The starting design was a 120-residue nanobody that sat against a DUF2188 domain-containing protein from Gammaproteobacteria, with CDR3 along a target strand and the framework against a helix. Both the structures and the effect of each edit were inferred by computation, not measured.

Target: MPYFIYNIDPKKQLTYLDNNPNYREAREQARGLRAAQAEDDKGTIKIVFAQNQNEAERLLQATREAPVIGDD

Starting nanobody: DVQLVESGGGLVQPGGSLRLSCAASGDISGIDVMGWYRQAPGKQRELVATIDEYGGTDYADSVKGRFTISRDNAKNTVYLQMNSLRPEDTAVYYCNAEKLENPHIEDAYWGQGTLVTVSS

Folding the sequences together gives this model.
Amino acid sequence: MPYFIYNIDPKKQLTYLDNNPNYREAREQARGLRAAQAEDDKGTIKIVFAQNQNEAERLLQATREAPVIGDD
Amino acid sequence: DVQLVESGGGLVQPGGSLRLSCAASGDISGIDVMGWYRQAPGKQRELVATIDEYGGTDYADSVKGRFTISRDNAKNTVYLQMNSLRPEDTAVYYCNAEKLENPHIEDAYWGQGTLVTVSS
């Protein structure tokens, strides 16, 4: 299962950046990307563990849109 | 959400020392790595040091032997002890926390930064 790396901008738009089969390498890559972000870049770099790119984006969107359904 | 608040920056002479602190609060469950980055004026931000939940540390080559990262789990605080400071260490220092939000998504959080000036 690959580790996908995405940028999520303040308007919630997803940008695919890369993927890596190795977690340690994906994590180091994300640290490099976060370090390289311009000061005015308000995007958020996330790692997503998913079977494919469509699933990765589904997971990112579900996290953003998932208010608790129930008593609240 | 995670809030990170840095403190301890200031003006220091070359060869001096400073200790930075970063207190984490909010939804801090799942944070497994904390660290420090720095950004000098006109330069790209660079990773300085990390500490994981087991106490494992890693350092940029430029600071090895001079800087020490440590963690106080009871206070949810990480520290950066900076010794033998040089003018090239002048930068805004940012605390960073990496968090596993759920089994699939890892995210990171930043503090607002604390300025360290090493006068030449």

Numbering runs sequentially along each chain, not by an antibody scheme. The binder's His104 and Glu106 made backbone hydrogen bonds with target Phe49 and Ile47, and between them Ile105 rested on a largely hydrophobic patch. Its Asp32, Glu98, Glu106 and Asp107 faced the target's basic Arg27, Arg31 and Lys46, while framework Tyr37, Gln44, Arg45 and Trp110 covered target Arg34 to Ala36.

The first variant changed isoleucine 105 to arginine, replacing a side chain that touched target Val48, Leu60 and Thr63. The predicted verdict was strongly destabilizing for binding. No reliable pose emerged, probably because a long, charged side chain suited that greasy patch poorly.

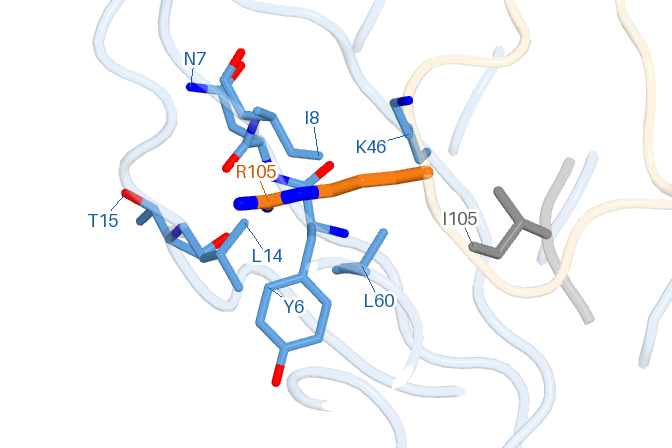
Isoleucine 105 to arginine, overlaid on the earlier pose near target Ile8, Lys46 and Leu60, with the old side chain gray, the new one orange and target residues blue. The close-ups each come from a single predicted structure, whose polar contacts are dashed; the description keeps to bonds found in a majority of the models.

Next came isoleucine 105 to leucine, at the same patch, with aspartate 107 to serine, where the aspartate had a salt bridge to target Lys46. Binding was expected to fall far below that of the start. The pose shifted, leaving Leu105 grazing target Arg34 and Ser107 without a lasting partner. Losing both footholds may explain the drop.

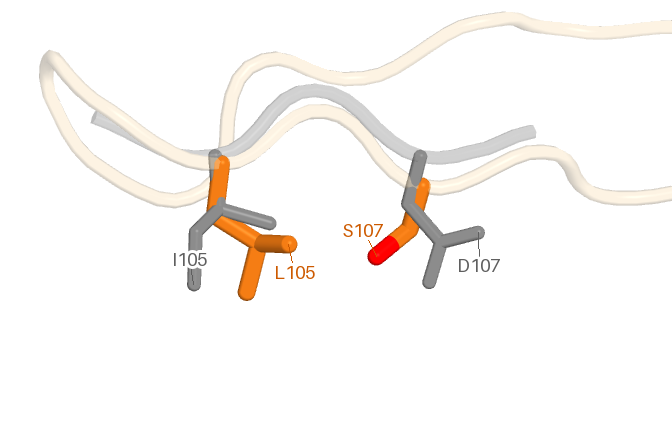
Isoleucine 105 to leucine and aspartate 107 to serine, with the old binder overlaid on the variant's pose.

Aspartate 32 to arginine with isoleucine 105 to proline replaced a salt-bridge partner of target Arg27 and the residue on the hydrophobic patch. The prediction placed this variant far below the start, without a dependable pose. Arginine could repel Arg27, and proline could distort the strand pairing, but their effects were not separated.

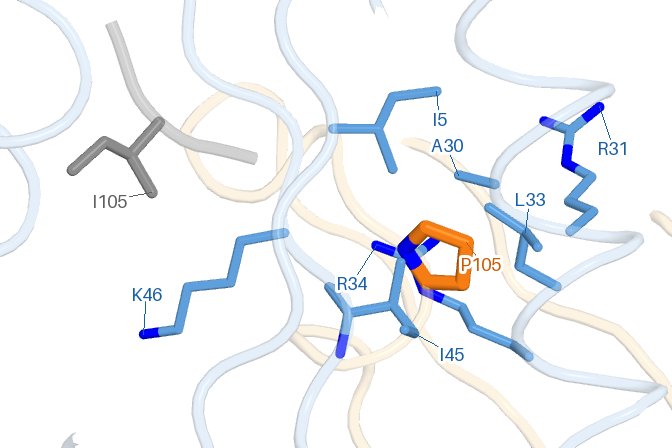
Isoleucine 105 to proline, overlaid on the earlier pose near target Arg31, Arg34, Ile45 and Lys46.

Valine 33 to leucine came with proline 103 to glycine. The valine had only brushed target Arg27 and Arg31, and the proline target Phe49. Carrying both edits, the binder was predicted to be badly impaired. Those light contacts persisted, while binder Ile105 gained contact with target Lys46 and binder Trp110 lost target Arg34. Glycine may have loosened CDR3, but the contacts hardly explain so large a loss.

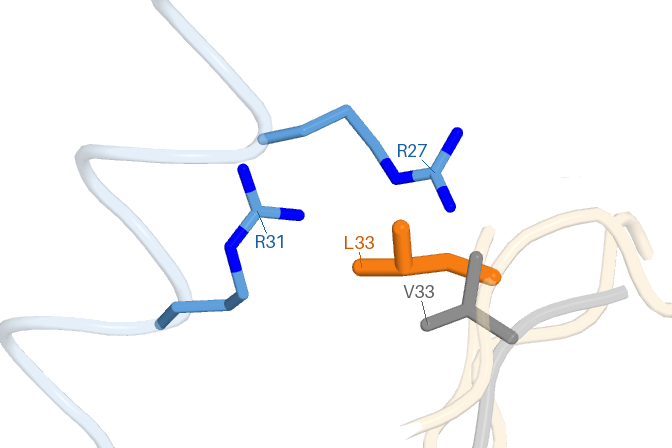
Valine 33 to leucine beside target Arg27 and Arg31.

Consider valine 33 to tryptophan with isoleucine 105 to phenylalanine, which enlarged the residues beside the two target arginines and on the hydrophobic patch. Modelled binding worsened greatly. Yet Trp33 lay against target Arg31, Phe105 added target Leu59 to the old contacts, and binder Glu98 gained a salt bridge to target Arg34. The extra contacts do not explain the result, though the bulky rings may have fitted awkwardly.

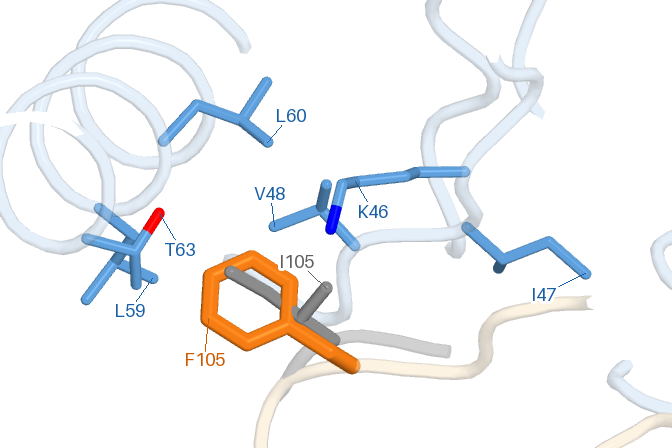
Isoleucine 105 to phenylalanine among target Val48, Leu59, Leu60 and Thr63.

Glutamate 98 to aspartate shortened a side chain that bridged target Arg27 and Arg31. On this prediction, it made binding much weaker. In a different pose, Asp98 kept the Arg27 bridge and hydrogen-bonded to target Tyr23, but lost Arg31. Since the charge was unchanged, glutamate's reach probably mattered.

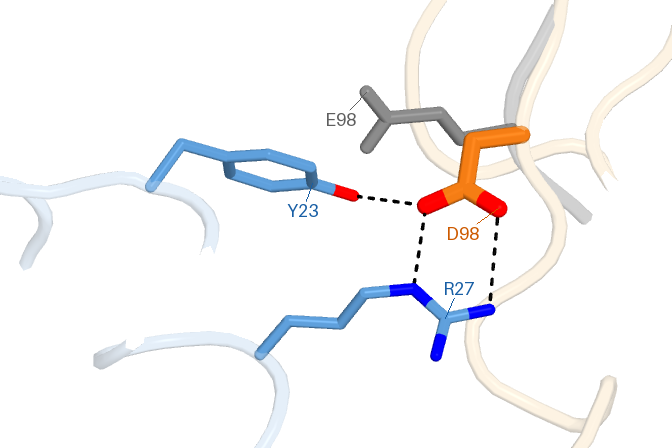
Glutamate 98 to aspartate near target Tyr23 and Arg27, with the old binder overlaid on the variant's pose.

Aspartate 107 to tryptophan and alanine 108 to aspartate altered the residues touching target Lys46 and Arg34, respectively. The computed effect on binding was severely destabilizing, and the pose was uncertain. Lost charge pairing or crowding at either site could have been responsible.

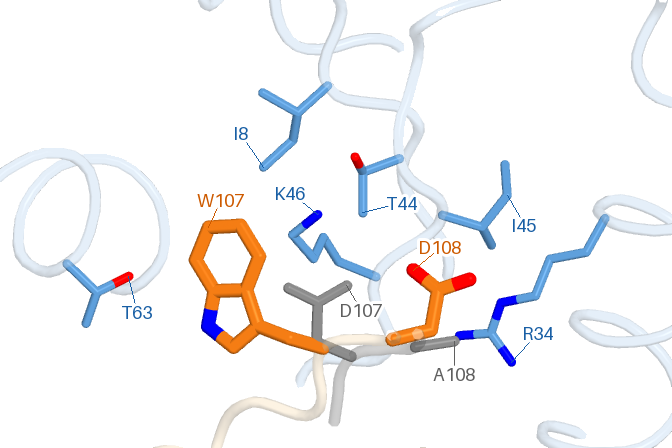
Aspartate 107 to tryptophan and alanine 108 to aspartate near target Arg34, Ile45 and Lys46.

Isoleucine 105 to asparagine with aspartate 107 to alanine again replaced the partners of the target's hydrophobic patch and Lys46. Expected binding decreased sharply from the start, with no trustworthy placement. Polar asparagine was plausibly a poor match for the patch, although the alanine may have contributed.

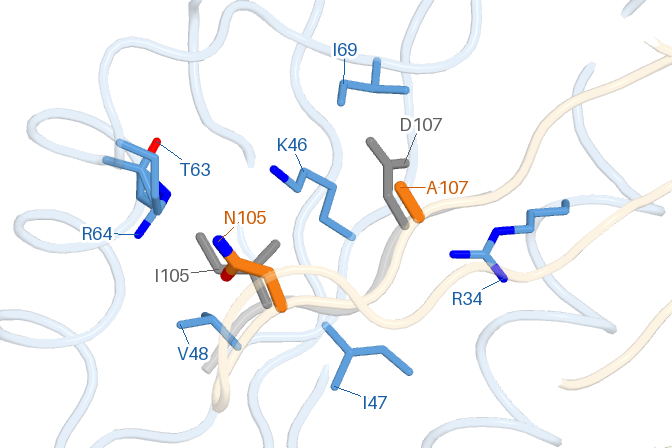
Isoleucine 105 to asparagine and aspartate 107 to alanine near target Lys46, Val48 and Thr63.

Isoleucine 105 to leucine was then tried alone, at the contact with target Val48, Leu60 and Thr63. The calculation put it far below the start and gave no convincing pose. Leucine has the same size and similar hydrophobicity, so shape probably mattered: isoleucine branches next to the backbone, which also favors an extended strand.

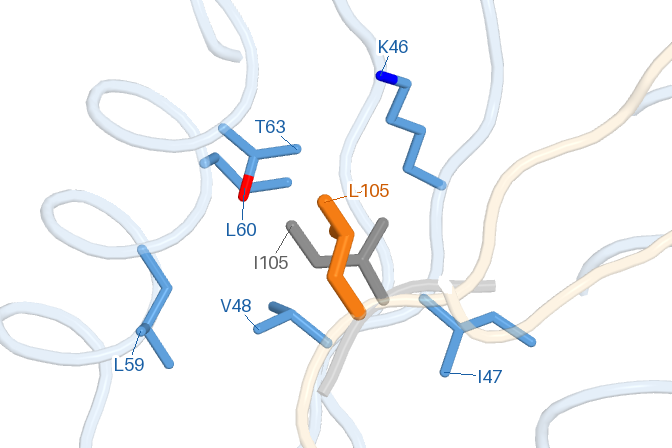
Isoleucine 105 to leucine among target Val48, Leu59, Leu60 and Thr63.

Glutamate 101 to leucine was paired with histidine 104 to arginine. The glutamate had no consistent contact, while the histidine bonded to the backbone of target Phe49 and touched Leu59. With these edits, the binder improved in predicted binding and became the best design so far. Arg104 kept those contacts, leaned on Phe49 and formed a salt bridge with target Glu55, whereas Leu101 only skimmed target Lys46 and Thr63. The new bridge may have helped, but neither edit was tested alone.

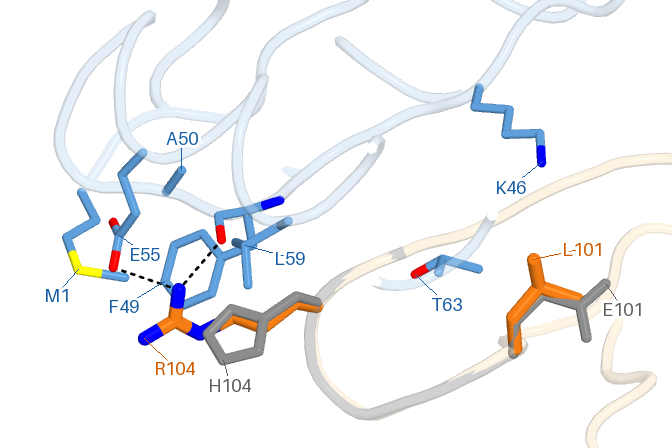
Histidine 104 to arginine and glutamate 101 to leucine with target Lys46, Phe49, Glu55 and Leu59.

On that background came isoleucine 31 to valine, at a position with no stable target contact, and aspartate 107 to threonine, at the salt bridge to target Lys46. The pair improved modelled binding, and both were carried forward. Val31 still had no regular partner, Thr107 lay against Lys46 without the bridge, and binder Asp1 came near the like-charged target Glu65. These contacts offer no clear explanation, though threonine's preference for strands might have helped.

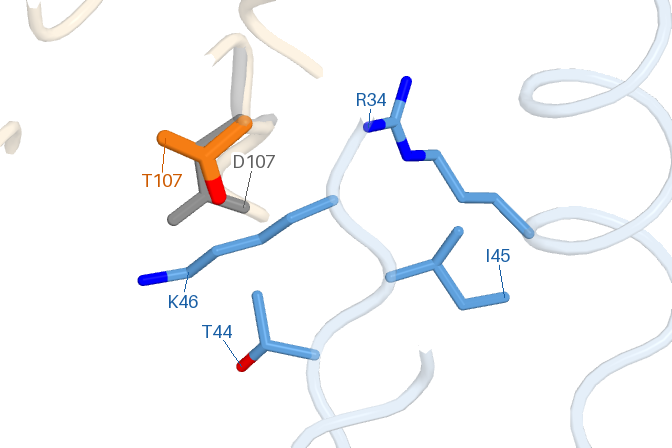
Aspartate 107 to threonine beside target Arg34, Thr44, Ile45 and Lys46.

Isoleucine 105 to tyrosine replaced a residue that now touched target Val48, Leu59, Leu60 and Thr63. Binding was predicted to be far weaker than for the best design so far, and no pose was well defined. A large ring with a hydroxyl presumably could not reproduce isoleucine's fit.

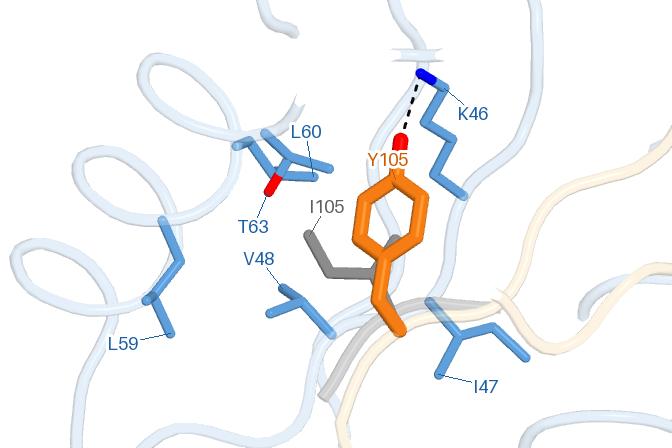
Isoleucine 105 to tyrosine among target Val48, Leu59, Leu60 and Thr63.

Glycine 56 to serine accompanied arginine 104 to tyrosine. The glycine had no sustained contact, and the arginine engaged target Phe49, Glu55 and Leu59. The predicted verdict was roughly neutral, and neither edit was kept. Ser56 found no steady partner. Tyr104 retained the backbone pairing with Phe49 and the Leu59 contact but lacked the Glu55 bridge, and binder Tyr94 lost a hydrogen bond to target Glu39. This suggested that the bridge was not essential.

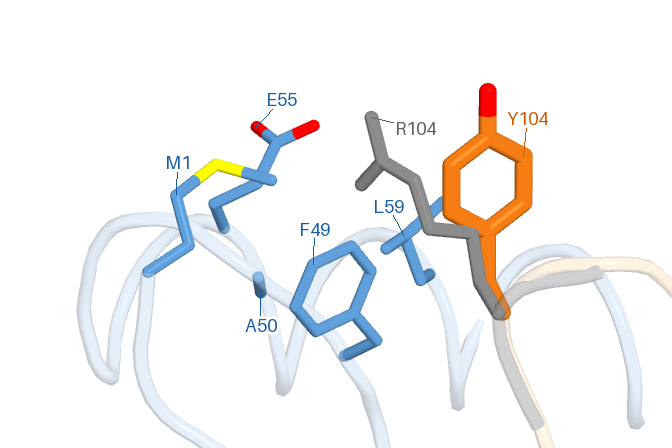
Arginine 104 to tyrosine near target Phe49, Glu55 and Leu59.

Glutamate 106 to arginine came with threonine 107 to isoleucine. The glutamate now bridged target Arg27 and Arg34 besides pairing with Ile47, and the threonine touched target Lys46. Binding was expected to drop steeply relative to the best design so far, and the binder could not be placed reliably. Repulsion from the target arginines was a plausible cause, though Ile107 could have shared the blame.

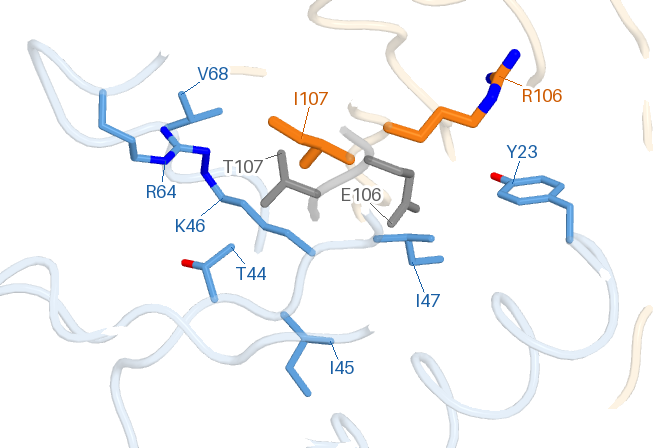
Glutamate 106 to arginine and threonine 107 to isoleucine near target Tyr23, Lys46 and Ile47.

Glutamate 106 to isoleucine, on its own, removed the same bridges to target Arg27 and Arg34. The prediction placed it above the best design so far, and it was kept. Ile106 preserved the backbone bond to target Ile47 and nestled against Tyr23 and Arg27. Binder Tyr37 gained contact with target Arg34, while binder Tyr94 lost its bond to target Glu39. Nonpolar packing and a strand-friendly shape apparently outweighed the lost charge pairs.

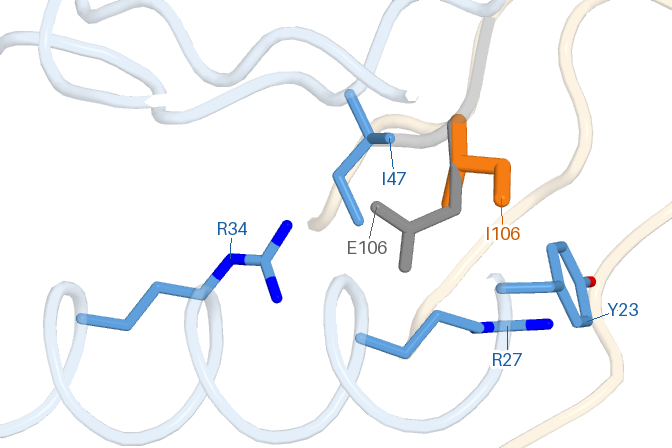
Glutamate 106 to isoleucine among target Tyr23, Arg27, Arg34 and Ile47.

Threonine 50 to aspartate and arginine 104 to methionine replaced a residue that just reached target Arg31 and the partner of target Phe49, Glu55 and Leu59. Carrying them, the binder was greatly impaired in predicted binding against the best design so far, with no credible pose. Since the Glu55 bridge had seemed dispensable, a poorly accommodated Asp50 was one possibility, but the cause remained unresolved.

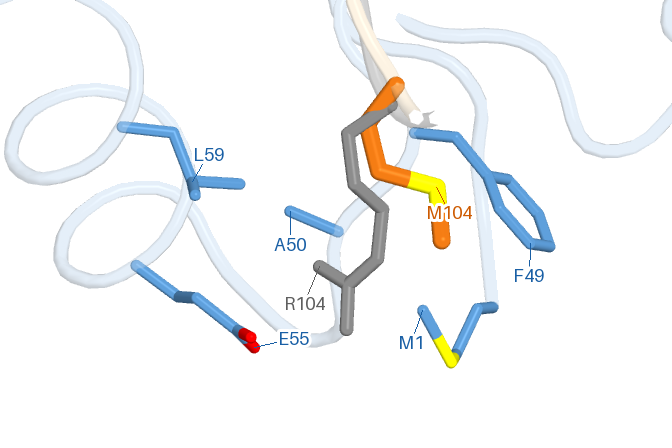
Arginine 104 to methionine near target Phe49, Glu55 and Leu59.

The best design overall combined isoleucine 31 to valine, glutamate 101 to leucine, histidine 104 to arginine, glutamate 106 to isoleucine and aspartate 107 to threonine. It was predicted to bind far better than the start, with a confidently modelled interface.

Final nanobody: DVQLVESGGGLVQPGGSLRLSCAASGDISGVDVMGWYRQAPGKQRELVATIDEYGGTDYADSVKGRFTISRDNAKNTVYLQMNSLRPEDTAVYYCNAEKLLNPRIITAYWGQGTLVTVSS

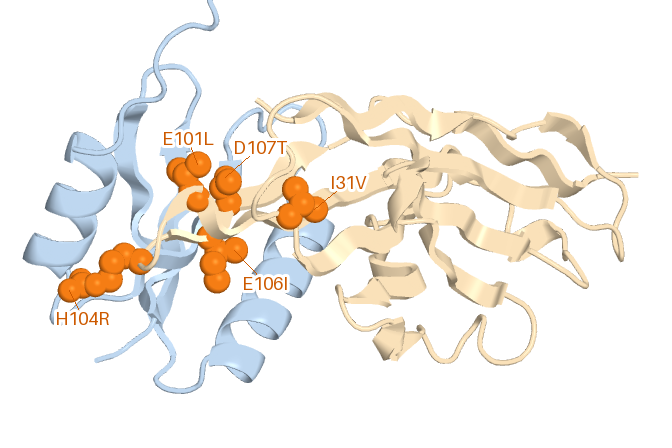
The whole final complex, with the target pale blue, the binder pale orange and side chains that differ from the start as orange spheres.

For this target, the predictions favored a CDR3 whose backbone at 104 and 106 paired with target Phe49 and Ile47. Along that binder stretch, they favored arginine at 104 (tyrosine was tolerated in one paired edit), isoleucine at 105 on the hydrophobic patch, and isoleucine at 106 against target Tyr23 and Arg27. Threonine at 107 and alanine at 108 completed the best arrangement. Binder Glu98 seemed to need its full length to span target Arg27 and Arg31, while binder Asp32 and the framework contacts on the helix were retained.

The predictions disfavored shortening Glu98 and every variant that replaced Ile105, even with leucine. From paired edits only, they also cautioned against arginine at 32 or 106, larger residues at 33, glycine at 103, tryptophan at 107 and aspartate at 50 or 108.